Let me start with the target, the N-terminal domain of a TfoX-family protein from Chloroflexota, and then show how the starting design sat on it. Both chains are numbered from their first residue.

Target sequence: MPEMPKFTKSSAEVVERFRAALDRHAAPDLVLKPMFGYQCAWINGNMATGLFADEWWVRVSEPDRDALLALPGAHPFEPMPGRSMGRYVVLPPDVAAGTADLDAWLTKAFEFTRSMPPKVK

Starting design: QIDPDVLRMHAGNIRHALAGQSPAMRRRLAEKLDRGELSADDIEEILRRAAEKSPTYREILRDFRELR

Backbone model:
């Protein structure tokens, strides 16, 4: 019985870690604004990082995407199975659960997103 | 206008919200979704109808209206 993907709520634990990380990276241009029931961080109207169920994705440059995908446990972000989203990569669970490596990848995601044209509201 | 990446990311939730609608509405809007042609008004209509019977979709609708 194949089923369409259903909304799956993020666990309280991953939401708490996401919020704590955003607090560490607080900046005037970084806005936490939920999207379809999931946490998402925005810079100038562009998505930088967010949650989809218990997966924590980042949006990074092409070279950083290639580097991140080379780590064990990383995978392309596929919110629809079989349909990857370009520069969006799901962090390995151990990176998402840590701090130093997590903060390094978040810095790269914010740097990339800051380089993008702003979006009009 | 909604960022196309937001649509792609949440297409599954949009399609799930559409599943409870009339067959004609499902067919019309599912085709637009697959082509990436859903407007913000289309999405809000889908979510509004789903929110009538689901607190989860009521929260999603609120988030969507904040995005618009």
């Amino acid at each position: 019985m194949p089923e369409m993907p259903k909304f799956t709520k993020s666990s309280a634990e991953v939401v708490e870690r996401f919020r704590a990380a955003l607090d560490r990276h607080a900046a005037p241009d970084l806005v936490l604004k939920p999207m379809f029931g999931y946490q998402c961080a925005w810079i100038n109207g562009n998505m930088a990082t967010g949650l989809f169920a218990d997966e924590w994705w980042v949006r990074v440059s092409e070279p950083d995407r290639d580097a991140l995908l080379a780590l064990p446990g990383a995978h392309p972000f596929e919110p629809m199975p079989g349909r990857s989203m370009g520069r969006y990569v799901v962090l390995p669970p151990d990176v998402a659960a840590g701090t130093a490596d997590l903060d390094a990848w978040l810095t790269k995601a914010f740097e990339f997103t800051r380089s993008m044209p702003p979006k009009v509201k | 206008q909604i960022d196309p990446d937001v649509l792609r990311m949440h297409a599954g939730n949009i399609r799930h919200a559409l599943a409870g609608q009339s067959p004609a509405m499902r067919r019309r809007l599912a085709e637009k979704l697959d082509r990436g042609e859903l407007s913000a008004d289309d999405i809000e209509e889908i979510l509004r109808r789903a929110a009538e019977k689901s607190p989860t979709y009521r929260e999603i609708l609120r988030d969507f209206r904040e995005l618009r």

The binder was a 68-residue minibinder made of four helices. Every structure and every effect I describe was computed by modelling and scoring the interface; nothing was measured.

In the starting model, helix 1 did most of the work. Its Met9 sat among target residues Met47, Phe52, Trp57, Phe77, Met85 and Tyr88, while Val6 and His10 reached Met35 and Phe36. Charge framed that greasy patch: binder Asp5 formed a salt bridge with target Arg59, and Asp3 formed one with Lys119. Asn13, one turn beyond Met9, hydrogen-bonded to the backbone of target Phe7.

Helix 4 lay alongside. Its Ile60 and Phe64 rested on Phe36, joined there by Leu47 from helix 3, and Leu67 near the chain's end covered Lys33, Met35 and Trp42. Helix 2 made no steady contact. As we go, try to guess each result from the chemistry before I give it.

## Trial 1: L67A

The first mutant shortened a side chain near the end of helix 4. The swap was predicted to be neutral, and the parent sequence stayed as it was. Leu67 had touched target Lys33, Met35 and Trp42; Ala67 kept only Lys33. Presumably the large leucine was adding little at this edge of the interface, despite its three neighbors.

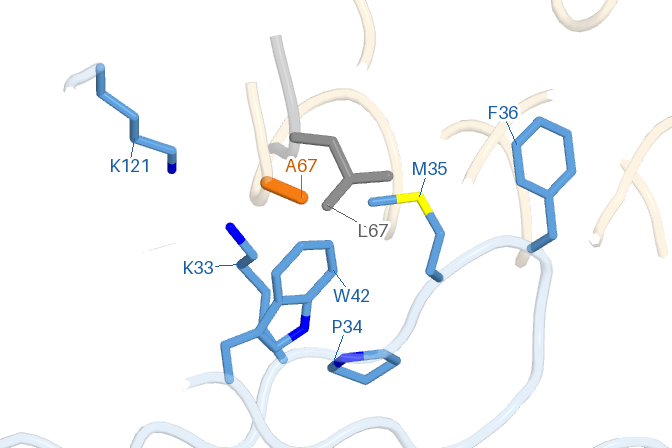
L67A in close-up, with the old side chain gray, the new one orange and target residues including Lys33, Met35 and Trp42 blue. Dashes in these pictures mark polar contacts in a single prediction; some don't hold up in repeat predictions, and the text doesn't count them.

## Trial 2: D5E/R8Q

Two swaps on helix 1 came next: a longer acid at position 5, and a neutral amide in place of arginine at position 8. Together they were computed to make no real difference, so neither was carried forward. Glu5 kept everything Asp5 had: the salt bridge with target Arg59 and the contacts with Met85 and Tyr88. Gln8 still touched Met85 but lost the hydrogen bond to the backbone of Ser84, and Asn13 lost its bond to Phe7. The preserved negative charge at position 5 may be what mattered most here.

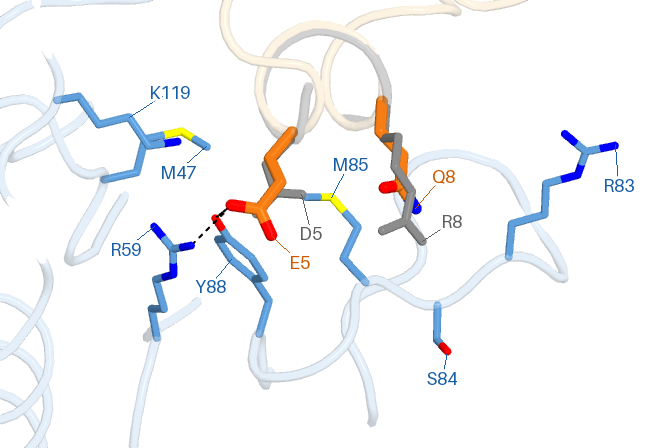
D5E/R8Q in close-up, with target residues Arg59, Ser84, Met85 and Tyr88 among those drawn.

## Trial 3: N13Q

This mutant changed one residue in the middle of helix 1, keeping the amide but lengthening the side chain. Predicted binding was stronger, and N13Q was carried forward into the parent sequence. Asn13 had touched target Phe7 and hydrogen-bonded to its backbone. Gln13 moved both contacts to Phe36, the aromatic residue already shared by several helices. The likely reason is reach: the longer amide could bond beside Phe36 while its carbon chain lay against the ring.

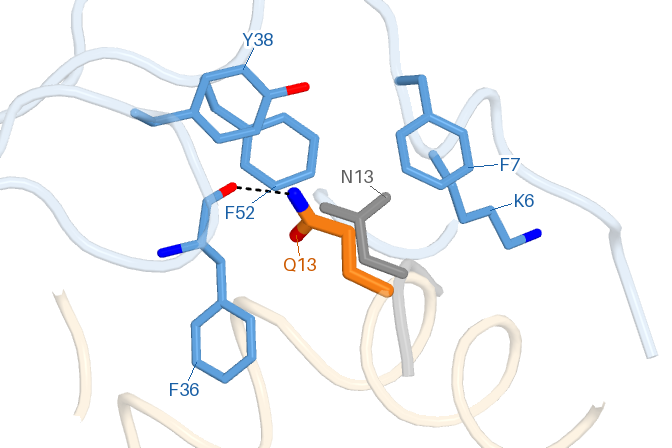
N13Q in close-up, with target residues Phe7 and Phe36 among those drawn.

## Trial 4: G12S/D63L

One swap put a small hydroxyl on helix 1, and the other replaced an acid on helix 4 with leucine. The pair was computed to be unfavorable, and the parent sequence stood. Gly12 had only grazed target Met80, whereas Ser12 rested on Pro5. Asp63 had sat against Pro34, but Leu63 hardly met it, and Leu67 let go of Trp42. Losing the acid at 63 might have hurt, but the two swaps were never separated, so the blame can't be assigned.

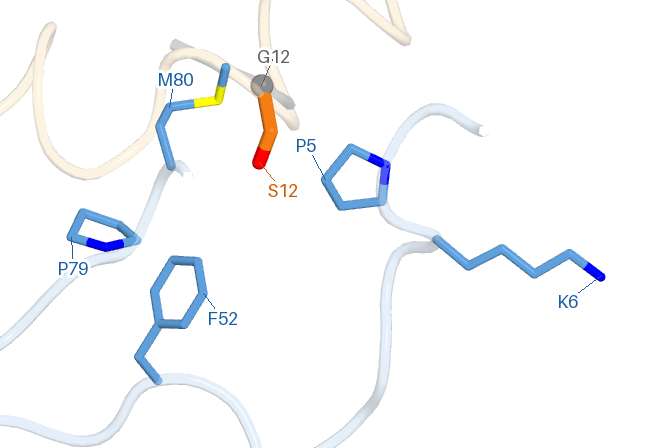
G12S in close-up, with target residues Pro5 and Met80 among those drawn.

## Trial 5: T56S/I60F

Both swaps sat on helix 4, one trimming a threonine and the other installing an aromatic ring. They were predicted to be harmless, with no real gain either, and were not kept. Ser56 lost the contact Thr56 had made with target Phe7. Phe60 stayed on Phe36, just as Ile60 had. Nearby, Glu59 picked up Gly37, and Asp63 gained Met35 and a hydrogen bond to the backbone of Phe36. A plausible reading is that Phe36 accepts either greasy shape from position 60.

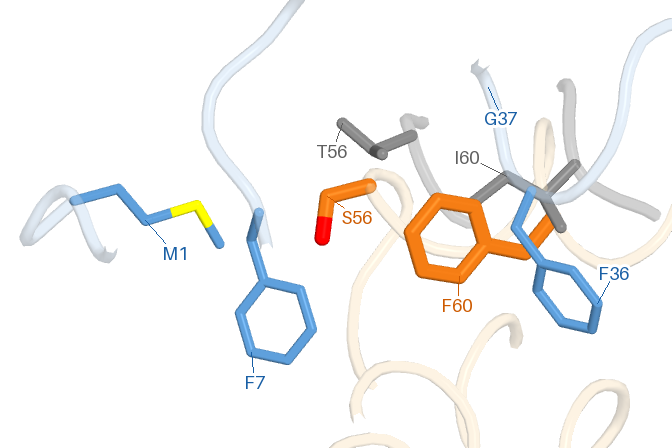
T56S/I60F in close-up, with target residues Phe7, Phe36 and Gly37 among those drawn.

## Trial 6: R15Y/H16R

These neighbors sat toward the far end of helix 1, and neither had a steady target contact in the parent sequence. Computed binding went up, and both swaps were carried forward. Tyr15 settled among target Met1, Pro2, Met4 and Met80. Arg16 touched Lys6 and hydrogen-bonded to the backbone of Pro5. Elsewhere, binder Asp34 formed a salt bridge with target Arg83. The broad tyrosine ring seems a natural partner for a methionine-rich patch, though the pair was scored only as a pair.

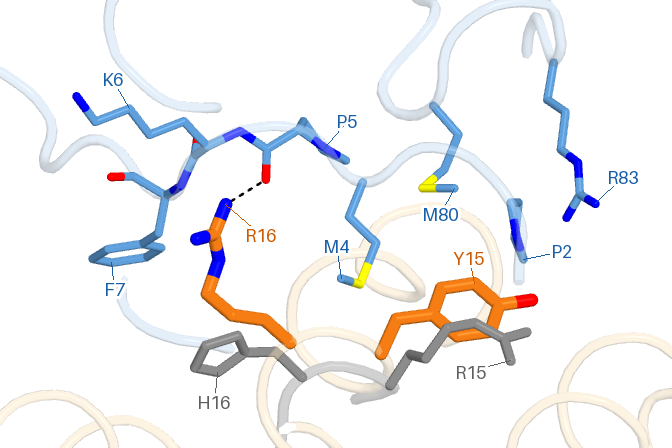
R15Y/H16R in close-up, with target residues Pro2, Met4, Pro5, Lys6 and Met80 among those drawn.

## Trial 7: I14F/R16V/I60T

This triple mutant enlarged one greasy residue, removed the new arginine and made position 60 partly polar. It was predicted to be strongly deleterious, so the parent sequence was retained. Phe14 and Thr60 both still touched target Phe36. Val16, however, swapped Lys6 and the hydrogen bond at Pro5 for a contact with Phe7. Asp34 also lost its salt bridge with Arg83, although Glu66 gained one with Lys33. The missing polar bond from Arg16 may be part of the story, but three swaps together leave the cause open.

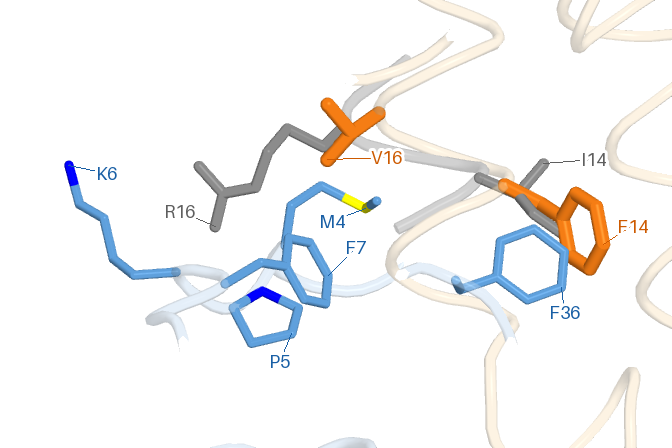
I14F/R16V in close-up, with target residues Pro5, Lys6, Phe7 and Phe36 among those drawn.

## Trial 8: R26S/L47T/E59Q

Here three helices were touched at once: a shortened residue on helix 2, a more polar one on helix 3 and a neutralized acid on helix 4. Predicted binding was weaker, and none of the three was kept. Leu47 had rested on target Phe36, and Thr47 made no steady contact. Arg26 and Glu59 had only brushed Met1 and Gly37, and their replacements lost even that. Tyr15 also let go of Met1. The clearest loss was a greasy contact on Phe36, a reasonable suspect but not an isolated one.

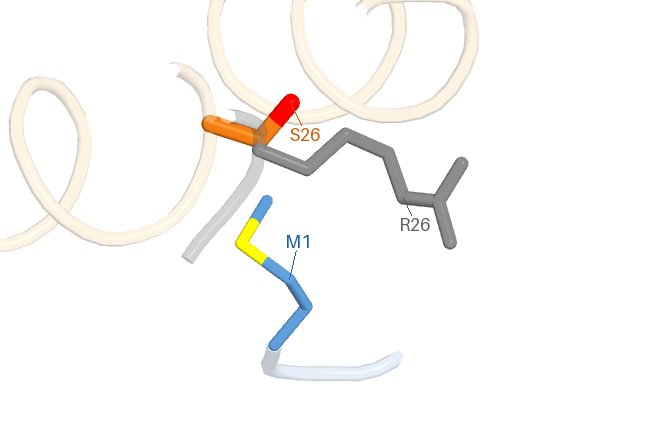
R26S in close-up, with target residue Met1 drawn.

## Trial 9: H10V/T56N/I60M

This mutant replaced a histidine in the core of helix 1 and two residues on helix 4. The three swaps were computed to be neutral overall, and the parent sequence carried on without them. His10 had touched target Met35, Phe36, Tyr38 and Phe52; Val10 kept only Phe36. Met60 held Phe36 and added Phe7, while Asn56 merely brushed Met4. The binder also shifted in the model, with Gln13 gaining Tyr38 and Arg16 gaining Phe52. That movement may have made up for what was lost, but it also blurs any residue-by-residue comparison.

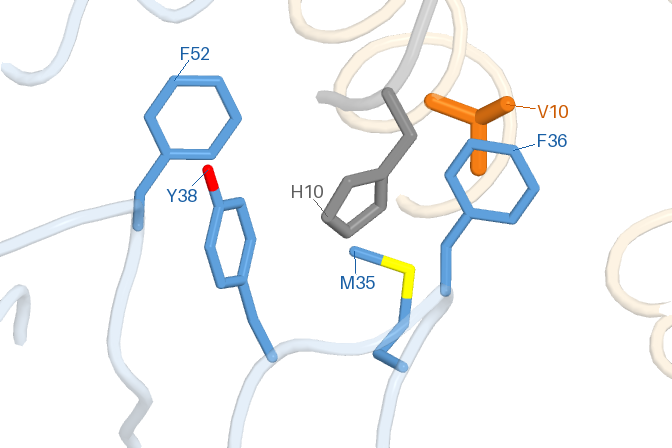
H10V in close-up, with target residues Met35, Phe36, Tyr38 and Phe52 drawn.

## Trial 10: D42E/T56R/L67N

Next came a lengthened acid on helix 3 plus two more polar side chains on helix 4. The set was predicted to be beneficial, and all three swaps entered the parent sequence. Glu42, like Asp42, touched nothing on the target. Arg56 replaced a contact with Phe7 by contacts with Lys9 and Gly37, plus a hydrogen bond to the backbone of Gly37. Asn67 gave up Trp42 but bonded to Lys33 and to the backbone of Pro34, while its own backbone bonded to Lys121. New polar bonds at 56 and 67 probably account for the gain, in shares we can't divide.

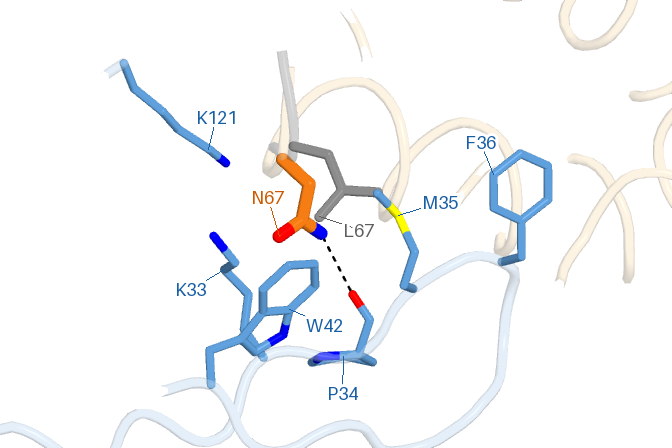
L67N in close-up, with target residues Lys33, Pro34, Met35, Trp42 and Lys121 among those drawn.

## Trial 11: R68S

A single swap at the binder's last residue traded a long, charged side chain for a short one. It was computed to be neutral and was not carried forward. Arg68 had only grazed target Lys121, and Ser68 had no steady contact. With so little contact to begin with, little was probably at stake.

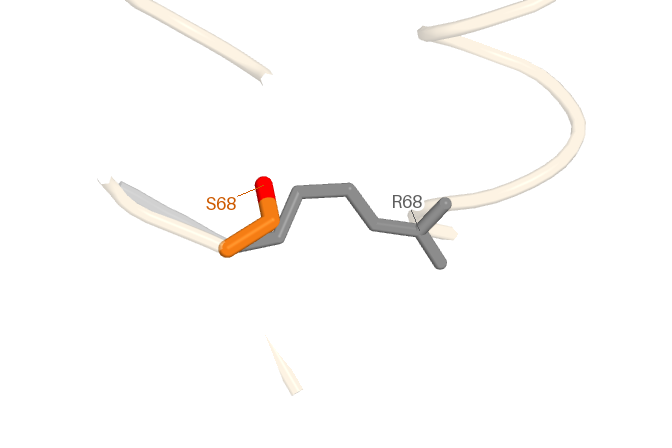
R68S in close-up, with no target residue near enough to be drawn.

## Trial 12: H10L/Q13F/I60V

Three interface positions became greasy, or stayed so with a smaller side chain. The mutant was predicted to be severely harmful, and the parent sequence was unchanged. Leu10 kept target Phe36 but lost Met35 and Phe52. Phe13 still touched Phe7 and Phe36, yet it lost Tyr38 and the hydrogen bond to the backbone of Phe36. Val60 stayed on Phe36. Arg8 lost its bond at Ser84, and Met9 lost Phe52. Phenylalanine cannot replace the amide's side-chain hydrogen bond, which may explain part of the damage.

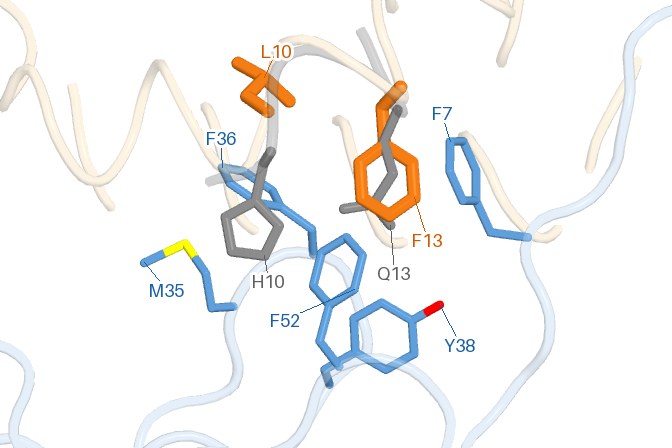
H10L/Q13F in close-up, with target residues Phe7, Met35, Phe36, Tyr38 and Phe52 drawn.

## Trial 13: P4W/D63V

One swap placed a tryptophan at the start of helix 1; the other removed the acid at position 63. Computed binding went down sharply, and neither was kept. Pro4 and Trp4 both lacked steady target contacts. Asp63 had touched Pro34 and Met35 and hydrogen-bonded to the backbone of Gly37, but Val63 kept only Pro34. Arg56 and Glu59 lost Gly37 as well. Valine's inability to make that side-chain bond is a sensible partial explanation, though a role for Trp4 can't be excluded.

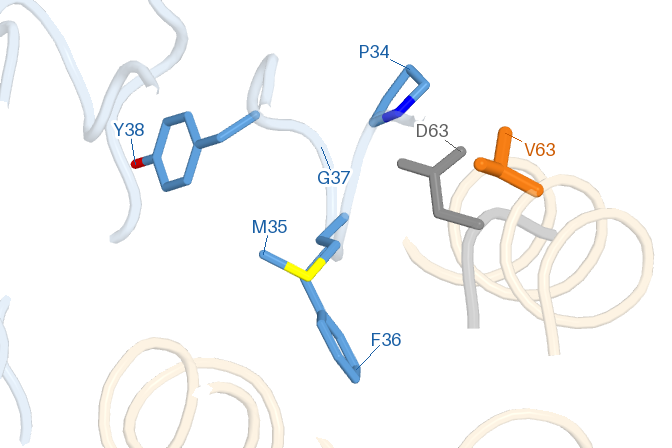
D63V in close-up, with target residues Pro34, Met35 and Gly37 among those drawn.

## Trial 14: R49K

This conservative swap on helix 3 kept the positive charge. It was predicted to be harmless, with no real change, and was left out of the parent sequence. Neither Arg49 nor Lys49 had a steady target contact. The backbone bond from Asn67 to target Lys121 disappeared, apparently at little cost.

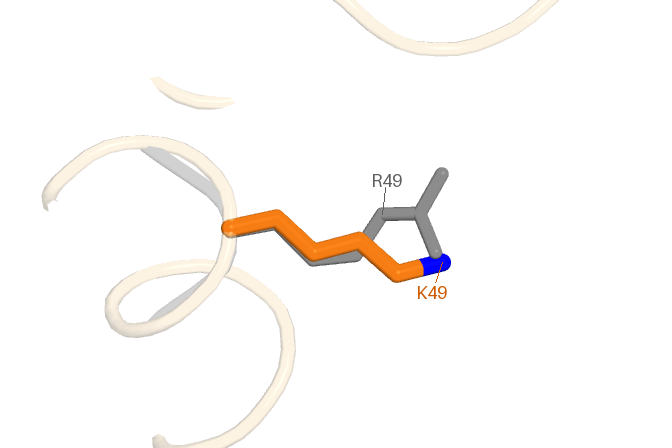
R49K in close-up, with no target residue near enough to be drawn.

## Trial 15: V6L/E59F/R68L

This mutant enlarged a core residue, replaced an acid on helix 4 with an aromatic and made the last residue greasy. The combination was computed to be highly unfavorable, and the parent sequence stood. Leu6 kept target Met35 and Met47 but lost Trp42. Phe59 lost Glu59's contact with Gly37, and Arg56 dropped Lys9 and its bond to Gly37. Leu68, like Arg68, just grazed Lys121. Trading charge for an aromatic at 59 may have disturbed the polar edge, but Leu6 could share the blame.

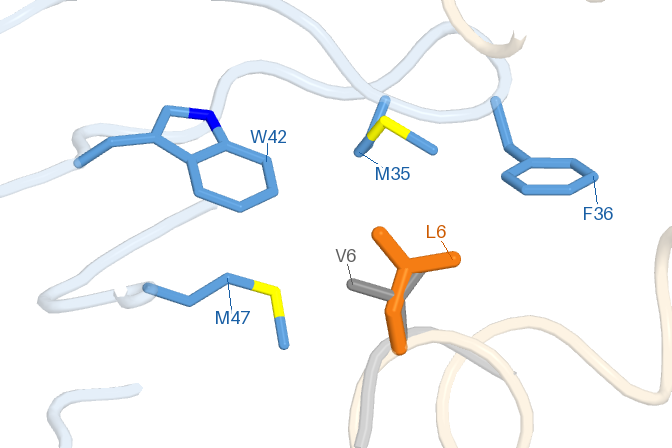
V6L in close-up, with target residues Met35, Trp42 and Met47 among those drawn.

## Trial 16: R68I

The binder's last residue changed again, this time alone and to a branched greasy side chain. The effect was predicted to be neutral, so Arg68 remained. Ile68 grazed target Lys121 much as arginine had. Such slight contact probably left the chemistry here with little influence.

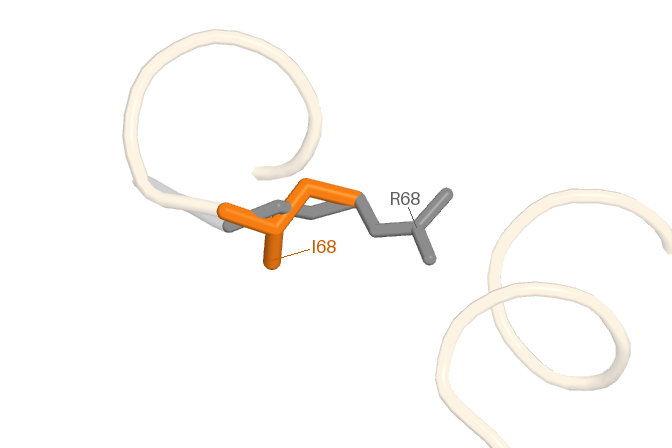
R68I in close-up, with no target residue near enough to be drawn.

## Trial 17: V6F/Y15R

Both swaps lay on helix 1, with an aromatic going in at position 6 and another coming out at 15. Predicted binding was weaker, and the parent sequence kept Val6 and Tyr15. Phe6 held target Met35 and gained Phe36 but lost Trp42 and Met47. Arg15 held Met4 but lost Met80. Gln13 also dropped Tyr38. Phenylalanine's bulk may have suited the space around position 6 poorly, though the loss at 15 is tied up in the same result.

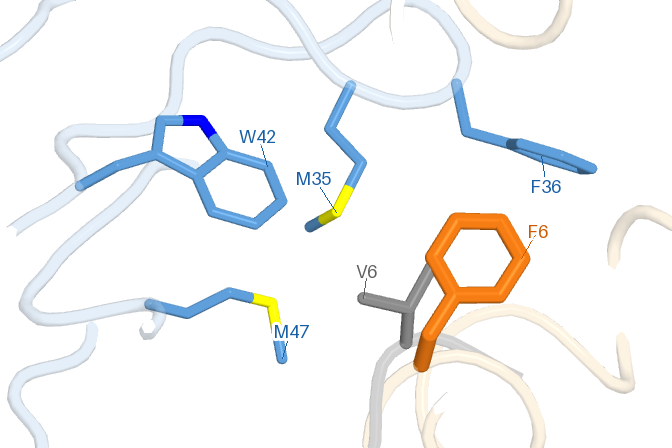
V6F in close-up, with target residues Met35, Phe36, Trp42 and Met47 drawn.

## Trial 18: D3G/Q13V/Y15Q

This mutant removed an acid before helix 1, an amide in its middle and an aromatic farther along. The trio was computed to be unfavorable, and none was carried forward. Gly3 lost the salt bridge with target Lys119. Val13 kept Phe7 but lost Phe36, Tyr38 and the backbone hydrogen bond. Gln15 touched Met4 but no longer Met80. Losing both a charge pair and a polar bond fits the drop, without telling us which counted more.

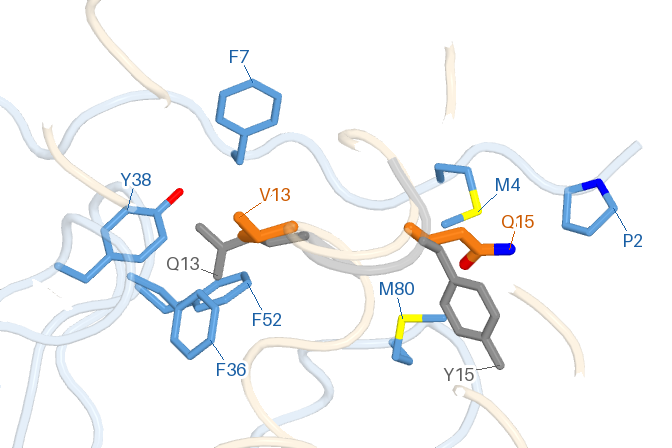
Q13V/Y15Q in close-up, with target residues Met4, Phe7, Phe36, Tyr38 and Met80 among those drawn.

## Trial 19: F64H

A single swap on helix 4 replaced phenylalanine with a smaller, more polar aromatic. It was predicted to be neutral, and the parent sequence was retained. Phe64 had rested on target Phe36, while His64 scarcely met it. Other binder residues still covered Phe36, which may be why the loss mattered so little.

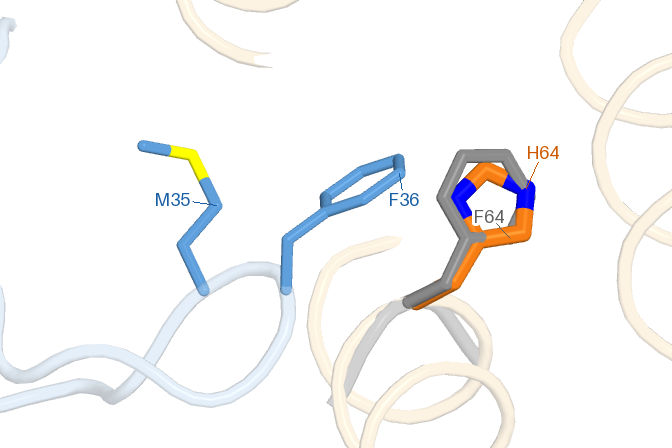
F64H in close-up, with target residues Met35 and Phe36 drawn.

## What this target wants

The best design overall was the parent sequence built from N13Q, then R15Y/H16R, then D42E/T56R/L67N. Its predicted binding was far stronger than that of the starting design.

Final design: QIDPDVLRMHAGQIYRALAGQSPAMRRRLAEKLDRGELSADEIEEILRRAAEKSPRYREILRDFRENR

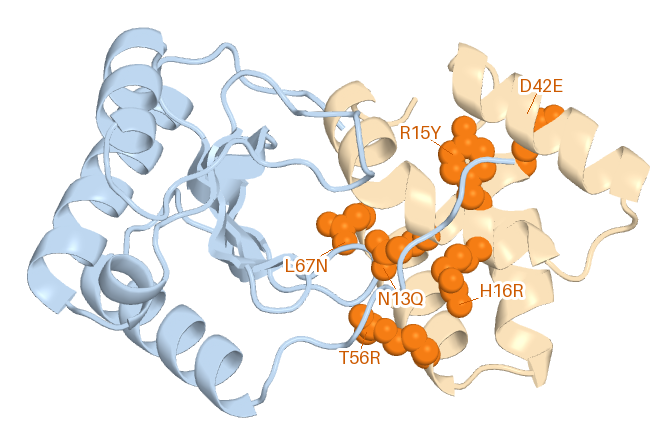
The whole final complex, with the target pale blue, the binder pale orange and the side chains that differ from the start shown as orange spheres.

The predictions favor a greasy center with polar bonds around it. On helix 1, Met9 filled the main pocket and was never changed. Val6 looked well sized, since leucine and phenylalanine there both appeared in weaker mutants, though always with company. Position 13 gave the clearest lesson: glutamine beat asparagine on its own, while phenylalanine and valine, which lost its hydrogen bond, appeared only in losing combinations. Tyrosine at 15 is favored beside Met4 and Met80, and arginine at 16 beside Pro5, with the two gains unseparated.

At the rim, an acid at position 5 should face Arg59, and keeping one at position 3 for Lys119 looks prudent. On helix 4, the predictions favor arginine at 56, asparagine at 67 and an acid at 63, around the backbone of Pro34 and Gly37. Phe36 wants greasy cover, and Leu47 and Ile60 supplied it; position 60 tolerated phenylalanine alongside T56S, and methionine in a neutral trio. Positions 64 and 68 looked forgiving.

What should a designer avoid? Chiefly, trading the hydrogen-bonding side chains at 13, 16 and 63 for greasy ones, even where the new residue still touches the target. Most of those warnings come from combined swaps, so single swaps at 6, 16, 59 and 63 would be the most informative ones to model next.